Side-chain edits in a minibinder against a Pseudomonas type III secretion protein

The target is a type III secretion protein from Pseudomonas, and the sequence used here may be just one domain of it.

Target sequence: MEYSLNNLMARLGLLGVEHHHHDEAMAIARWLARQPQTMEAACAIRIAGLMGAGRCEEALAEGNQAPWPSLGPWLALCERQLGYMAALERRLECMVQSEDCDLIRFAEGMRAQVVA

Starting binder, 94 residues: MSKEEIAEEIIKEIEKLVEKLKKKYGGKSPASSYAVLFLKALKSLDPEDKKELGKIALEMLRAFEEAERKMPPEEAEEALELFFRTLLRIAASA

Structure prediction before any mutation:
Amino acid sequence: MEYSLNNLMARLGLLGVEHHHHDEAMAIARWLARQPQTMEAACAIRIAGLMGAGRCEEALAEGNQAPWPSLGPWLALCERQLGYMAALERRLECMVQSEDCDLIRFAEGMRAQVVA
Amino acid sequence: MSKEEIAEEIIKEIEKLVEKLKKKYGGKSPASSYAVLFLKALKSLDPEDKKELGKIALEMLRAFEEAERKMPPEEAEEALELFFRTLLRIAASA
Repeated sequence: MEYSLNNLMARLGLLGVEHHHHDEAMAIARWLARQPQTMEAACAIRIAGLMGAGRCEEALAEGNQAPWPSLGPWLALCERQLGYMAALERRLECMVQSEDCDLIRFAEGMRAQVVA
Repeated sequence: MSKEEIAEEIIKEIEKLVEKLKKKYGGKSPASSYAVLFLKALKSLDPEDKKELGKIALEMLRAFEEAERKMPPEEAEEALELFFRTLLRIAASA
């Protein structure tokens, strides 16, 4: 039950970012951050919100300090937006070498766009 | 079932759960107030948007019913307020 609620709140936080409701999304992230098992989701919402607000440098600063590989796609988007191509390539290389097929798929797709 | 029929069934279920929420937290609590406003906004949406946003609301309300047994009431009410406030903003900007 808690997993279902936390998962739905995380989905709502990201939806709030998508619809440009930054204050609500950040409040959801703070709510999620009170539980250790949802700190990862809280961080993802904060990073996505910073990106949506055009604050990609701040998103990278936060994300580079965080321990979760699942943030990779968000940070790659930030690096591409900022034109940090050397950093982007290093991140995509790490992602294609991971054991997470979602990260591999994302990195391969983005590399195809950059090379082509 | 048509998209409108599905959306109406979802709204009926949400209405039942909002009435339970109003009885538990009071009709003037922030959570209850946002829930009523969200329902009004939801009913004005296109059938597809009504169905999509209504499903999220319904899933969350059912999850809250289960979670309330195991969490402080203040935490549950805070989550409900935040949940409905966020959904209201999304519905109003759609």

The site is mostly helical and lies near the start of the target sequence. Leu5, Leu8, Met9, Leu12, Leu15, Ala27, Ile28 and Trp31 supply hydrophobic surface, while Arg11, His19, His21, Glu24 and Arg34 add polar and charged groups. The binder meets them with its third and fourth helices.

All structures and binding outcomes here come from computation, not measurement. Each candidate adds several edits to the baseline, meaning the best design so far, and is compared with it.

1. Relative to the baseline, E78K and R85K make a poorer predicted binder. Both sit in binder helix 4, where Glu78 forms a salt bridge with target Arg34, and Arg85 only grazes target Glu24 and Ala27. The candidate has no reliable model, so its contacts are unknown. The charge reversal is the likelier culprit, since Lys78 would put a positive group beside an arginine. Neither edit is kept.

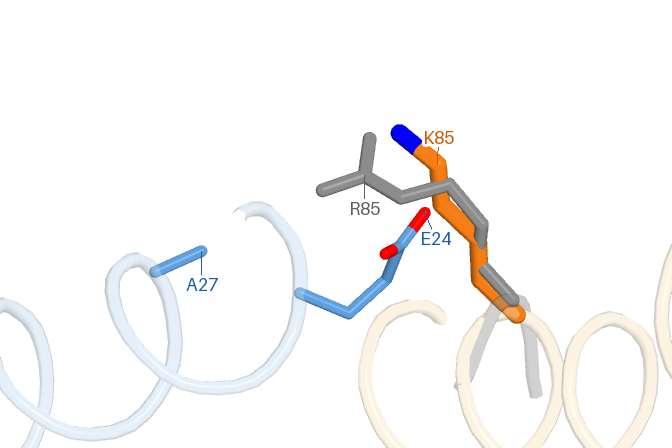
R85K near target Glu24 and Ala27, with the old side chain in gray, the new one in orange and target residues in blue. Here and below, any dashes link polar atoms that lie close in one sampled model; the text counts only contacts that most of the models share.

2. With I11V, F64L and A79F, the binder is predicted to be comparable to the baseline. Binder position 11, in helix 1, has no steady target contact either way, and Leu64 in helix 3 rests on target Leu5 as Phe64 does. In helix 4, Phe79 keeps alanine's contact with target Trp31 and also reaches Leu5 and Met9. The ring evidently fits, but the added contact brings no net gain in this combination, so the baseline stays.

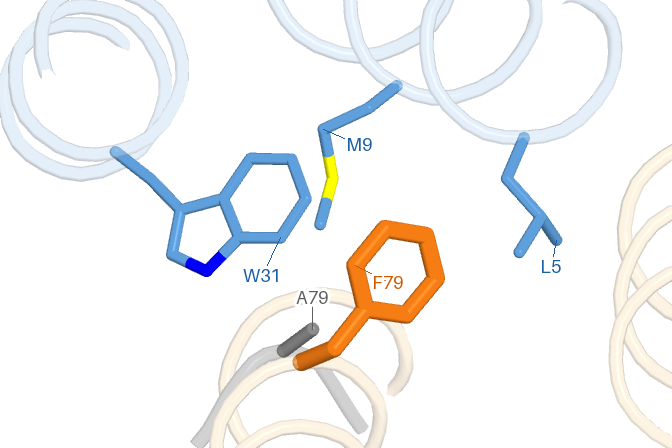
A79F with target Leu5, Met9 and Trp31.

3. With R85K and R89E included, the binder is expected to outbind the baseline. Binder Lys85 still brushes target Glu24. Also in helix 4, Glu89 keeps arginine's backbone hydrogen bond to target His21 and its packing against His21 and Glu24, but trades a salt bridge with Glu24 for a close pair of negative charges. That would normally cost something, so the local contacts don't explain the gain. Elsewhere, binder Phe83 picks up target Leu8 and Met9, which may help, and binder Glu78 gains target Trp31 while binder Phe64 leaves target Leu5. Both edits are carried forward, and the presence of R85K here strengthens the case against E78K in candidate 1.

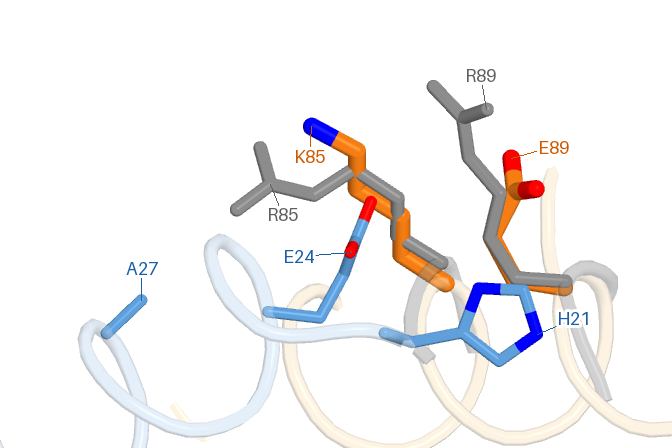
R89E and R85K with target His21, Glu24 and Ala27.

4. With E59R, A63E and E78K in place, the binder is predicted to bind far worse. In the baseline, binder Glu59 in helix 3 lies against target Leu8 and pairs with Arg11, while binder Glu78 touches target Trp31 and pairs with Arg34. No dependable pose emerges, but both salt bridges would presumably turn into repulsions. A63E also adds bulk and charge where the binder's alanine just reaches target Ser4, Leu5 and Leu8. The edits are dropped.

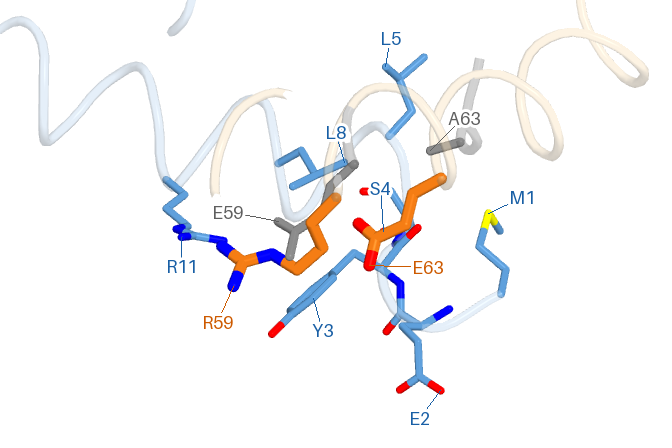
A63E and E59R laid onto the earlier design's pose, near target residues including Ser4, Leu5, Leu8 and Arg11.

5. The L53I, A67L and E89R variant shows much poorer predicted binding. In helix 3, binder position 53 loses its faint contact with target Leu15, and Leu67 meets target Leu5 as alanine does. Binder Arg89 restores the salt bridge with target Glu24, while binder Phe83 loses target Leu8. This agrees with candidate 3 in suggesting that the salt bridge is worth little, though either helix 3 edit could also be responsible. The baseline stands.

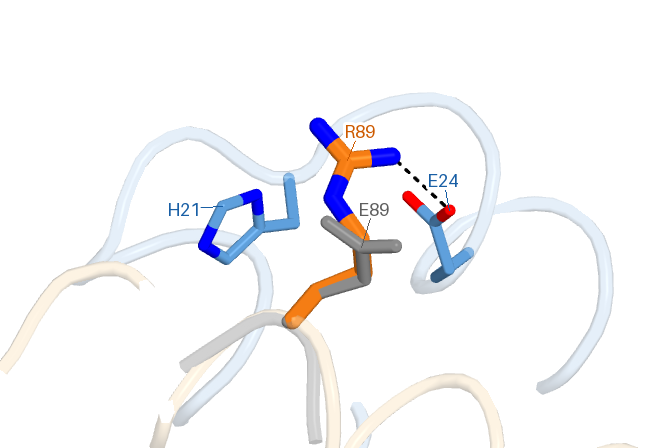
E89R with target His21 and Glu24.

6. When I56V, A79N and F83M are introduced, the modelled complex is far weaker. Binder Phe83, in helix 4, covers target Leu8, Met9 and Leu12, whereas Met83 only skims the last two. Val56 in helix 3 gives up isoleucine's light contact with target Arg11 and Leu15. Binder Asn79 stays on target Trp31 and adds a hydrogen bond, which apparently cannot make up for the thinner hydrophobic packing. Nothing is kept.

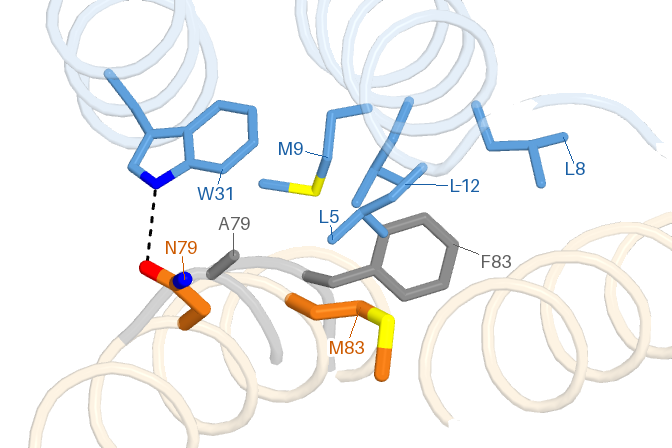
A79N and F83M with target Leu5, Leu8, Met9, Leu12 and Trp31.

7. Compared with the baseline, L82F and E89Y make a much poorer predicted binder. Binder Leu82, in helix 4, fits among target Met9, Ala27 and Ile28, and binder Glu89 lies against target His21 and Glu24. The candidate cannot be placed with confidence. A rigid ring may crowd the space that leucine fills, but the tyrosine could contribute too. Both edits are discarded.

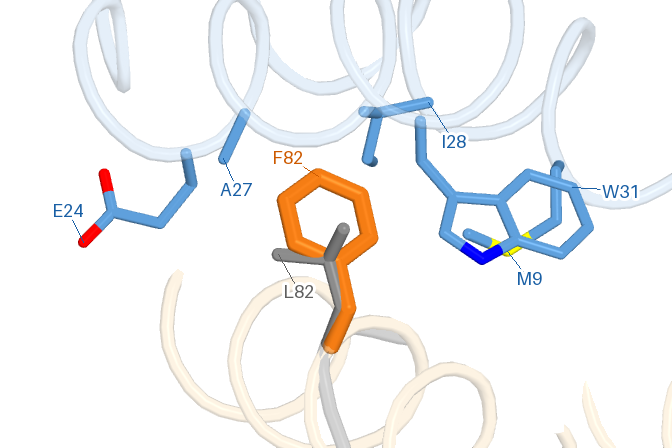
L82F laid onto the earlier design's pose, with target Met9, Glu24, Ala27, Ile28 and Trp31.

8. With S33Q and L53N, the binder is a far weaker computed hit than the baseline. Binder Ser33 in helix 2 has no lasting target contact, and Leu53 only grazes target Leu15. Those contacts don't explain so large a drop, and the new pose is uncertain. Possibly a polar asparagine disturbs the binder's own packing. The baseline is unchanged.

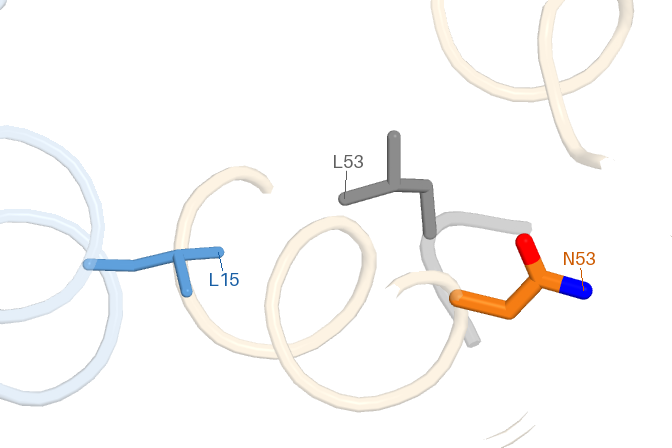
L53N laid onto the earlier design's pose, beside target Leu15.

9. Carrying E75D and I90E, the binder is expected to fall far short of the baseline. In helix 4, binder Glu75 hardly reaches target Trp31, but Ile90 sits against target Leu15 and His19. There is no trustworthy model of the result. I suspect I90E more, because a carboxylate pays to shed water against a leucine and gets little back. Neither edit goes forward.

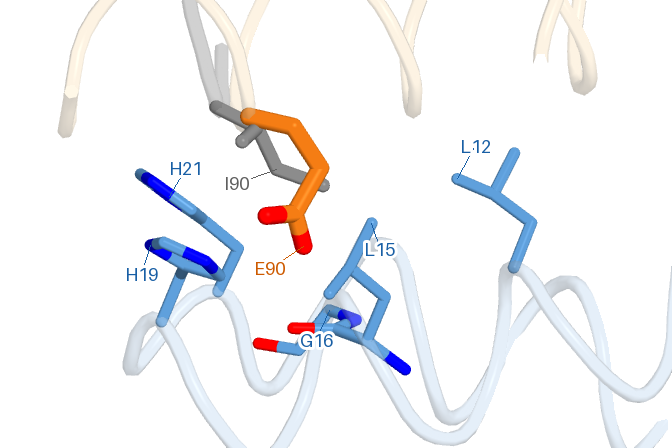
I90E with target Leu12, Leu15, Gly16, His19 and His21.

10. With F83I and T86W in place, predicted binding is far worse. Binder Thr86, in helix 4, nestles among target Leu12, Glu24 and Ile28, one turn from where Phe83 covers target Leu8, Met9 and Leu12. Tryptophan is probably too large for the first spot, and isoleucine may be too short for the second. Without a reliable pose, both readings remain inferences. The edits are dropped.

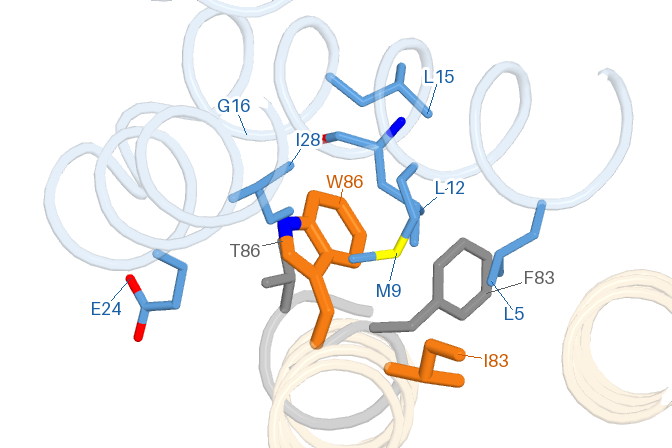
T86W and F83I with target residues including Met9, Leu12, Glu24 and Ile28.

11. The I56S, E59I and A79L variant shows much poorer computed binding. No convincing complex is modelled, but binder Ile59 cannot replace glutamate's salt bridge with target Arg11, and Ser56 removes hydrophobic bulk near target Leu15. Binder position 79, which faces target Trp31, accepts phenylalanine in candidate 2, so size alone is a weak argument against leucine. The baseline stays.

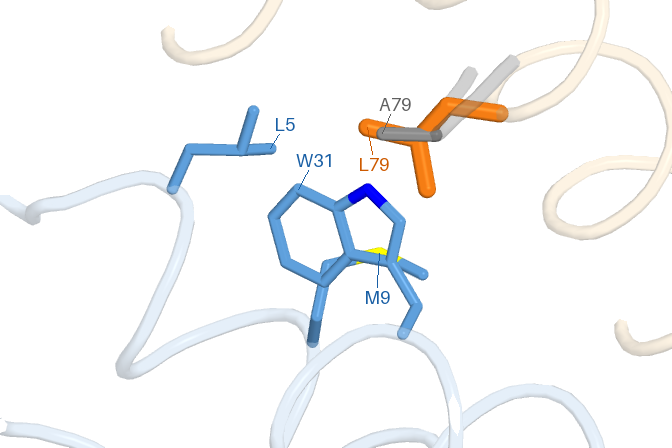
A79L with target Leu5, Met9 and Trp31.

12. When E59Y, M60S and I90Y are introduced, the predicted complex is far weaker. Binder Met60, in helix 3, spreads over target Leu5, Leu8 and Met9, which serine is too small to do. The tyrosines remove the charge facing target Arg11 and put a broad ring where isoleucine meets target Leu15 and His19. Any of these could hurt, and the pose is too uncertain to say more. None is kept.

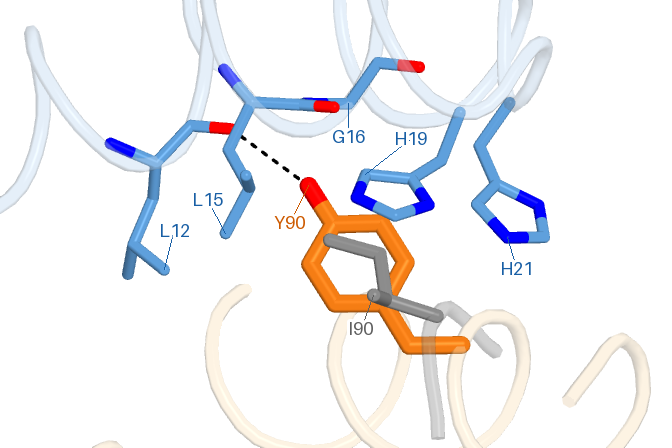
I90Y with target Leu12, Leu15, Gly16, His19 and His21.

13. Relative to the baseline, I56E and A63Q make a poorer predicted binder. Binder Glu56 turns a glancing contact with target Arg11 into a salt bridge, and Gln63 brushes target Leu8 and Arg11 instead of Ser4, Leu5 and Leu8. Packing shifts along helix 3: Phe64 gains target Leu5 and Leu8, but Glu59 loses target Leu8 and Met60 loses target Leu5 and Met9. The lost packing may outweigh the new charge pair, and the baseline stands.

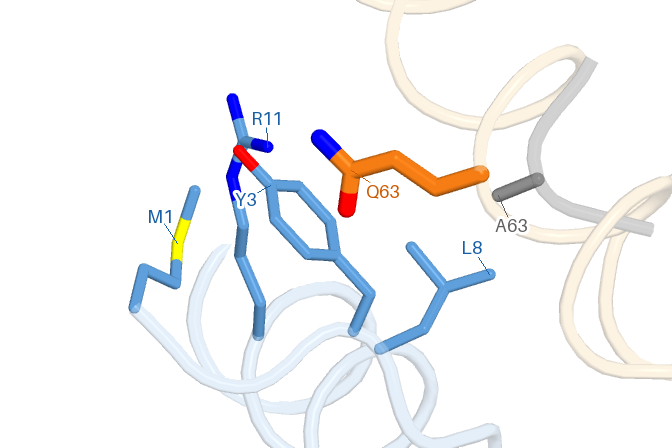
A63Q with the old binder laid onto the new pose, near target Met1, Tyr3, Leu8 and Arg11.

14. With A67W, L82W and T86I, the binder is a much weaker predicted hit. Every edit enlarges a binder side chain already in contact: Ala67 with target Leu5, Leu82 with target Met9, Ala27 and Ile28, and Thr86 with target Leu12, Glu24 and Ile28. The new arrangement is unresolved, but crowding would fit candidates 7 and 10 as well. The edits are discarded.

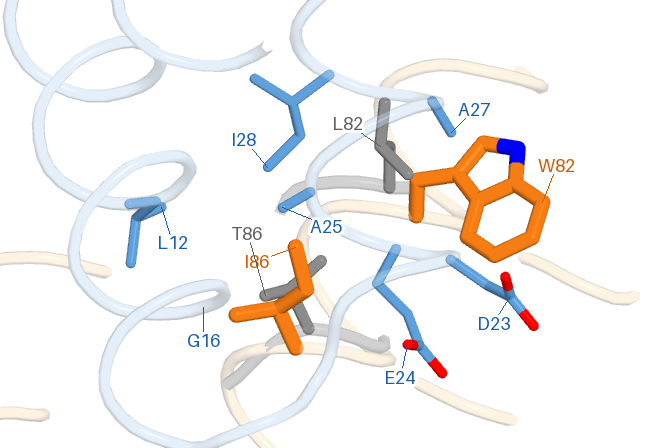
L82W and T86I with target residues including Leu12, Glu24, Ala27 and Ile28.

15. With S32V, I56L and P72S included, the binder is expected to outbind the baseline by a wide margin. Binder positions 32, in helix 2, and 72, in a loop, make no steady target contact before or after. Leu56 lightly touches target Leu8 and Leu12 as well as the Arg11 and Leu15 that isoleucine reaches. Binder Met60 trades target Leu5 for Leu12, and binder Ala63 settles onto Leu5, while binder Met71 and Glu78 stop packing against target Leu5 and Trp31, respectively. Leucine branches farther from the backbone and suits helices better than isoleucine, so it may seat helix 3 more snugly. The other edits could act through the binder's fold, so the credit stays shared. All three are carried forward.

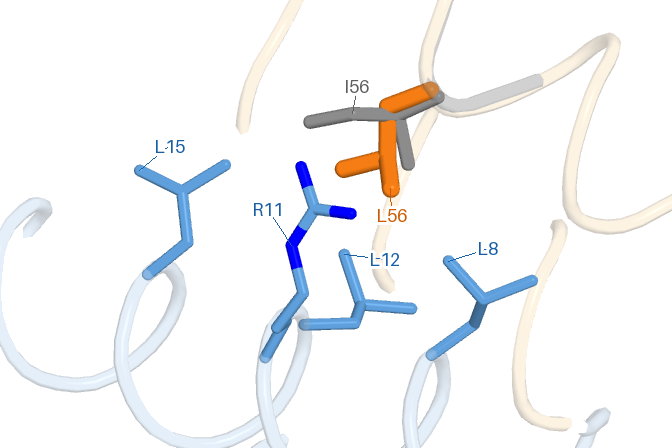
I56L with target Leu8, Arg11, Leu12 and Leu15.

16. With A79F, T86S and E89R in place, the binder is predicted to bind far worse. Binder Phe79 again extends from target Trp31 to Leu5 and Met9, but now binder Ala67 loses Leu5 and binder Phe83 loses Met9. Ser86, lacking threonine's methyl group, keeps target Leu12 and Glu24 but lets go of Ile28. Binder Arg89 regains the salt bridge with target Glu24, once more in a losing combination. Lost packing is a plausible cause, and nothing is kept.

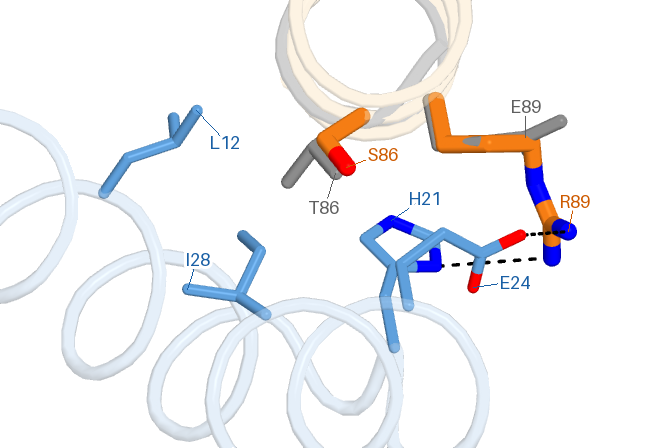
E89R and T86S with target Leu12, His21, Glu24 and Ile28.

17. The M71L and K85M variant shows much poorer predicted binding. Binder Met71, in a loop, skims target Leu5 and Trp31, and binder Lys85 skims target Glu24. Neither replacement holds a steady contact. Removing a positive charge near Glu24 may matter, but such slight contacts don't readily explain the size of the loss. The baseline stays.

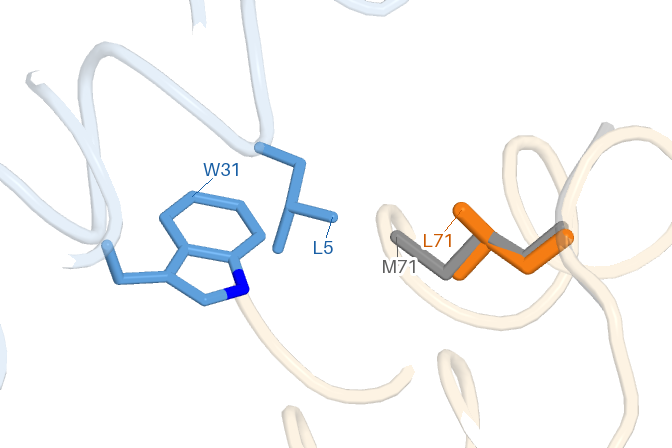
M71L with target Leu5 and Trp31.

The best design overall is candidate 15, which carries S32V, I56L, P72S, R85K and R89E. It is predicted to bind far better than the start, and its interface is modelled with confidence.

Final sequence: MSKEEIAEEIIKEIEKLVEKLKKKYGGKSPAVSYAVLFLKALKSLDPEDKKELGKLALEMLRAFEEAERKMSPEEAEEALELFFKTLLEIAASA

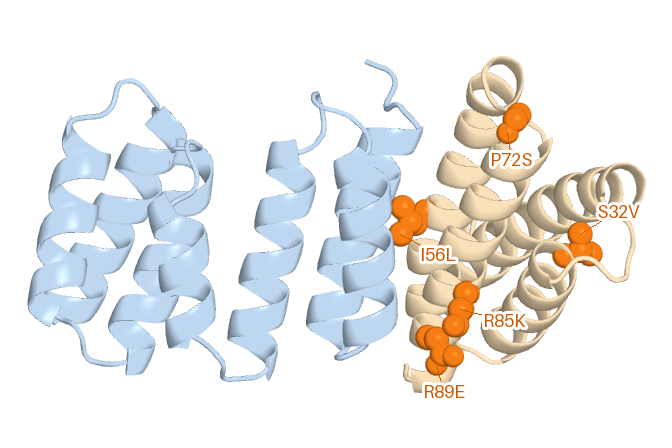
The whole final complex, with the target in pale blue, the binder in pale orange and side chains that differ from the start as orange spheres.

So what does this target want? The predictions favor closely fitted hydrophobic side chains from two helices. On binder helix 3, that means leucine at 56, Met60 across target Leu8, Met9 and Leu12, and small Ala63 and Ala67 against target Leu5. On helix 4, it means Ala79 and Leu82 by target Trp31, aromatic Phe83 over target Leu5 and Met9, compact Thr86 between target Leu12 and Ile28, Leu87 on target Leu12, and Ile90 against target Leu15 and His19.

For the polar contacts, they favor acidic binder residues at 59 and 78, opposite target Arg11 and Arg34, and hydrogen bonds to target His21 from binder Ser93 and, through a backbone group, position 89. Binder Lys85 with Glu89 is preferred to the two arginines, despite the nearby target Glu24.

They disfavor positive charge at binder positions 59 and 78, bulky rings at 82 and 86, and combinations that trim or add polarity to the side chains at 56, 60, 83 or 90. These trends all come from grouped edits, so each is tentative, but an added salt bridge or hydrogen bond repeatedly fails to improve predicted binding when hydrophobic packing is lost alongside it.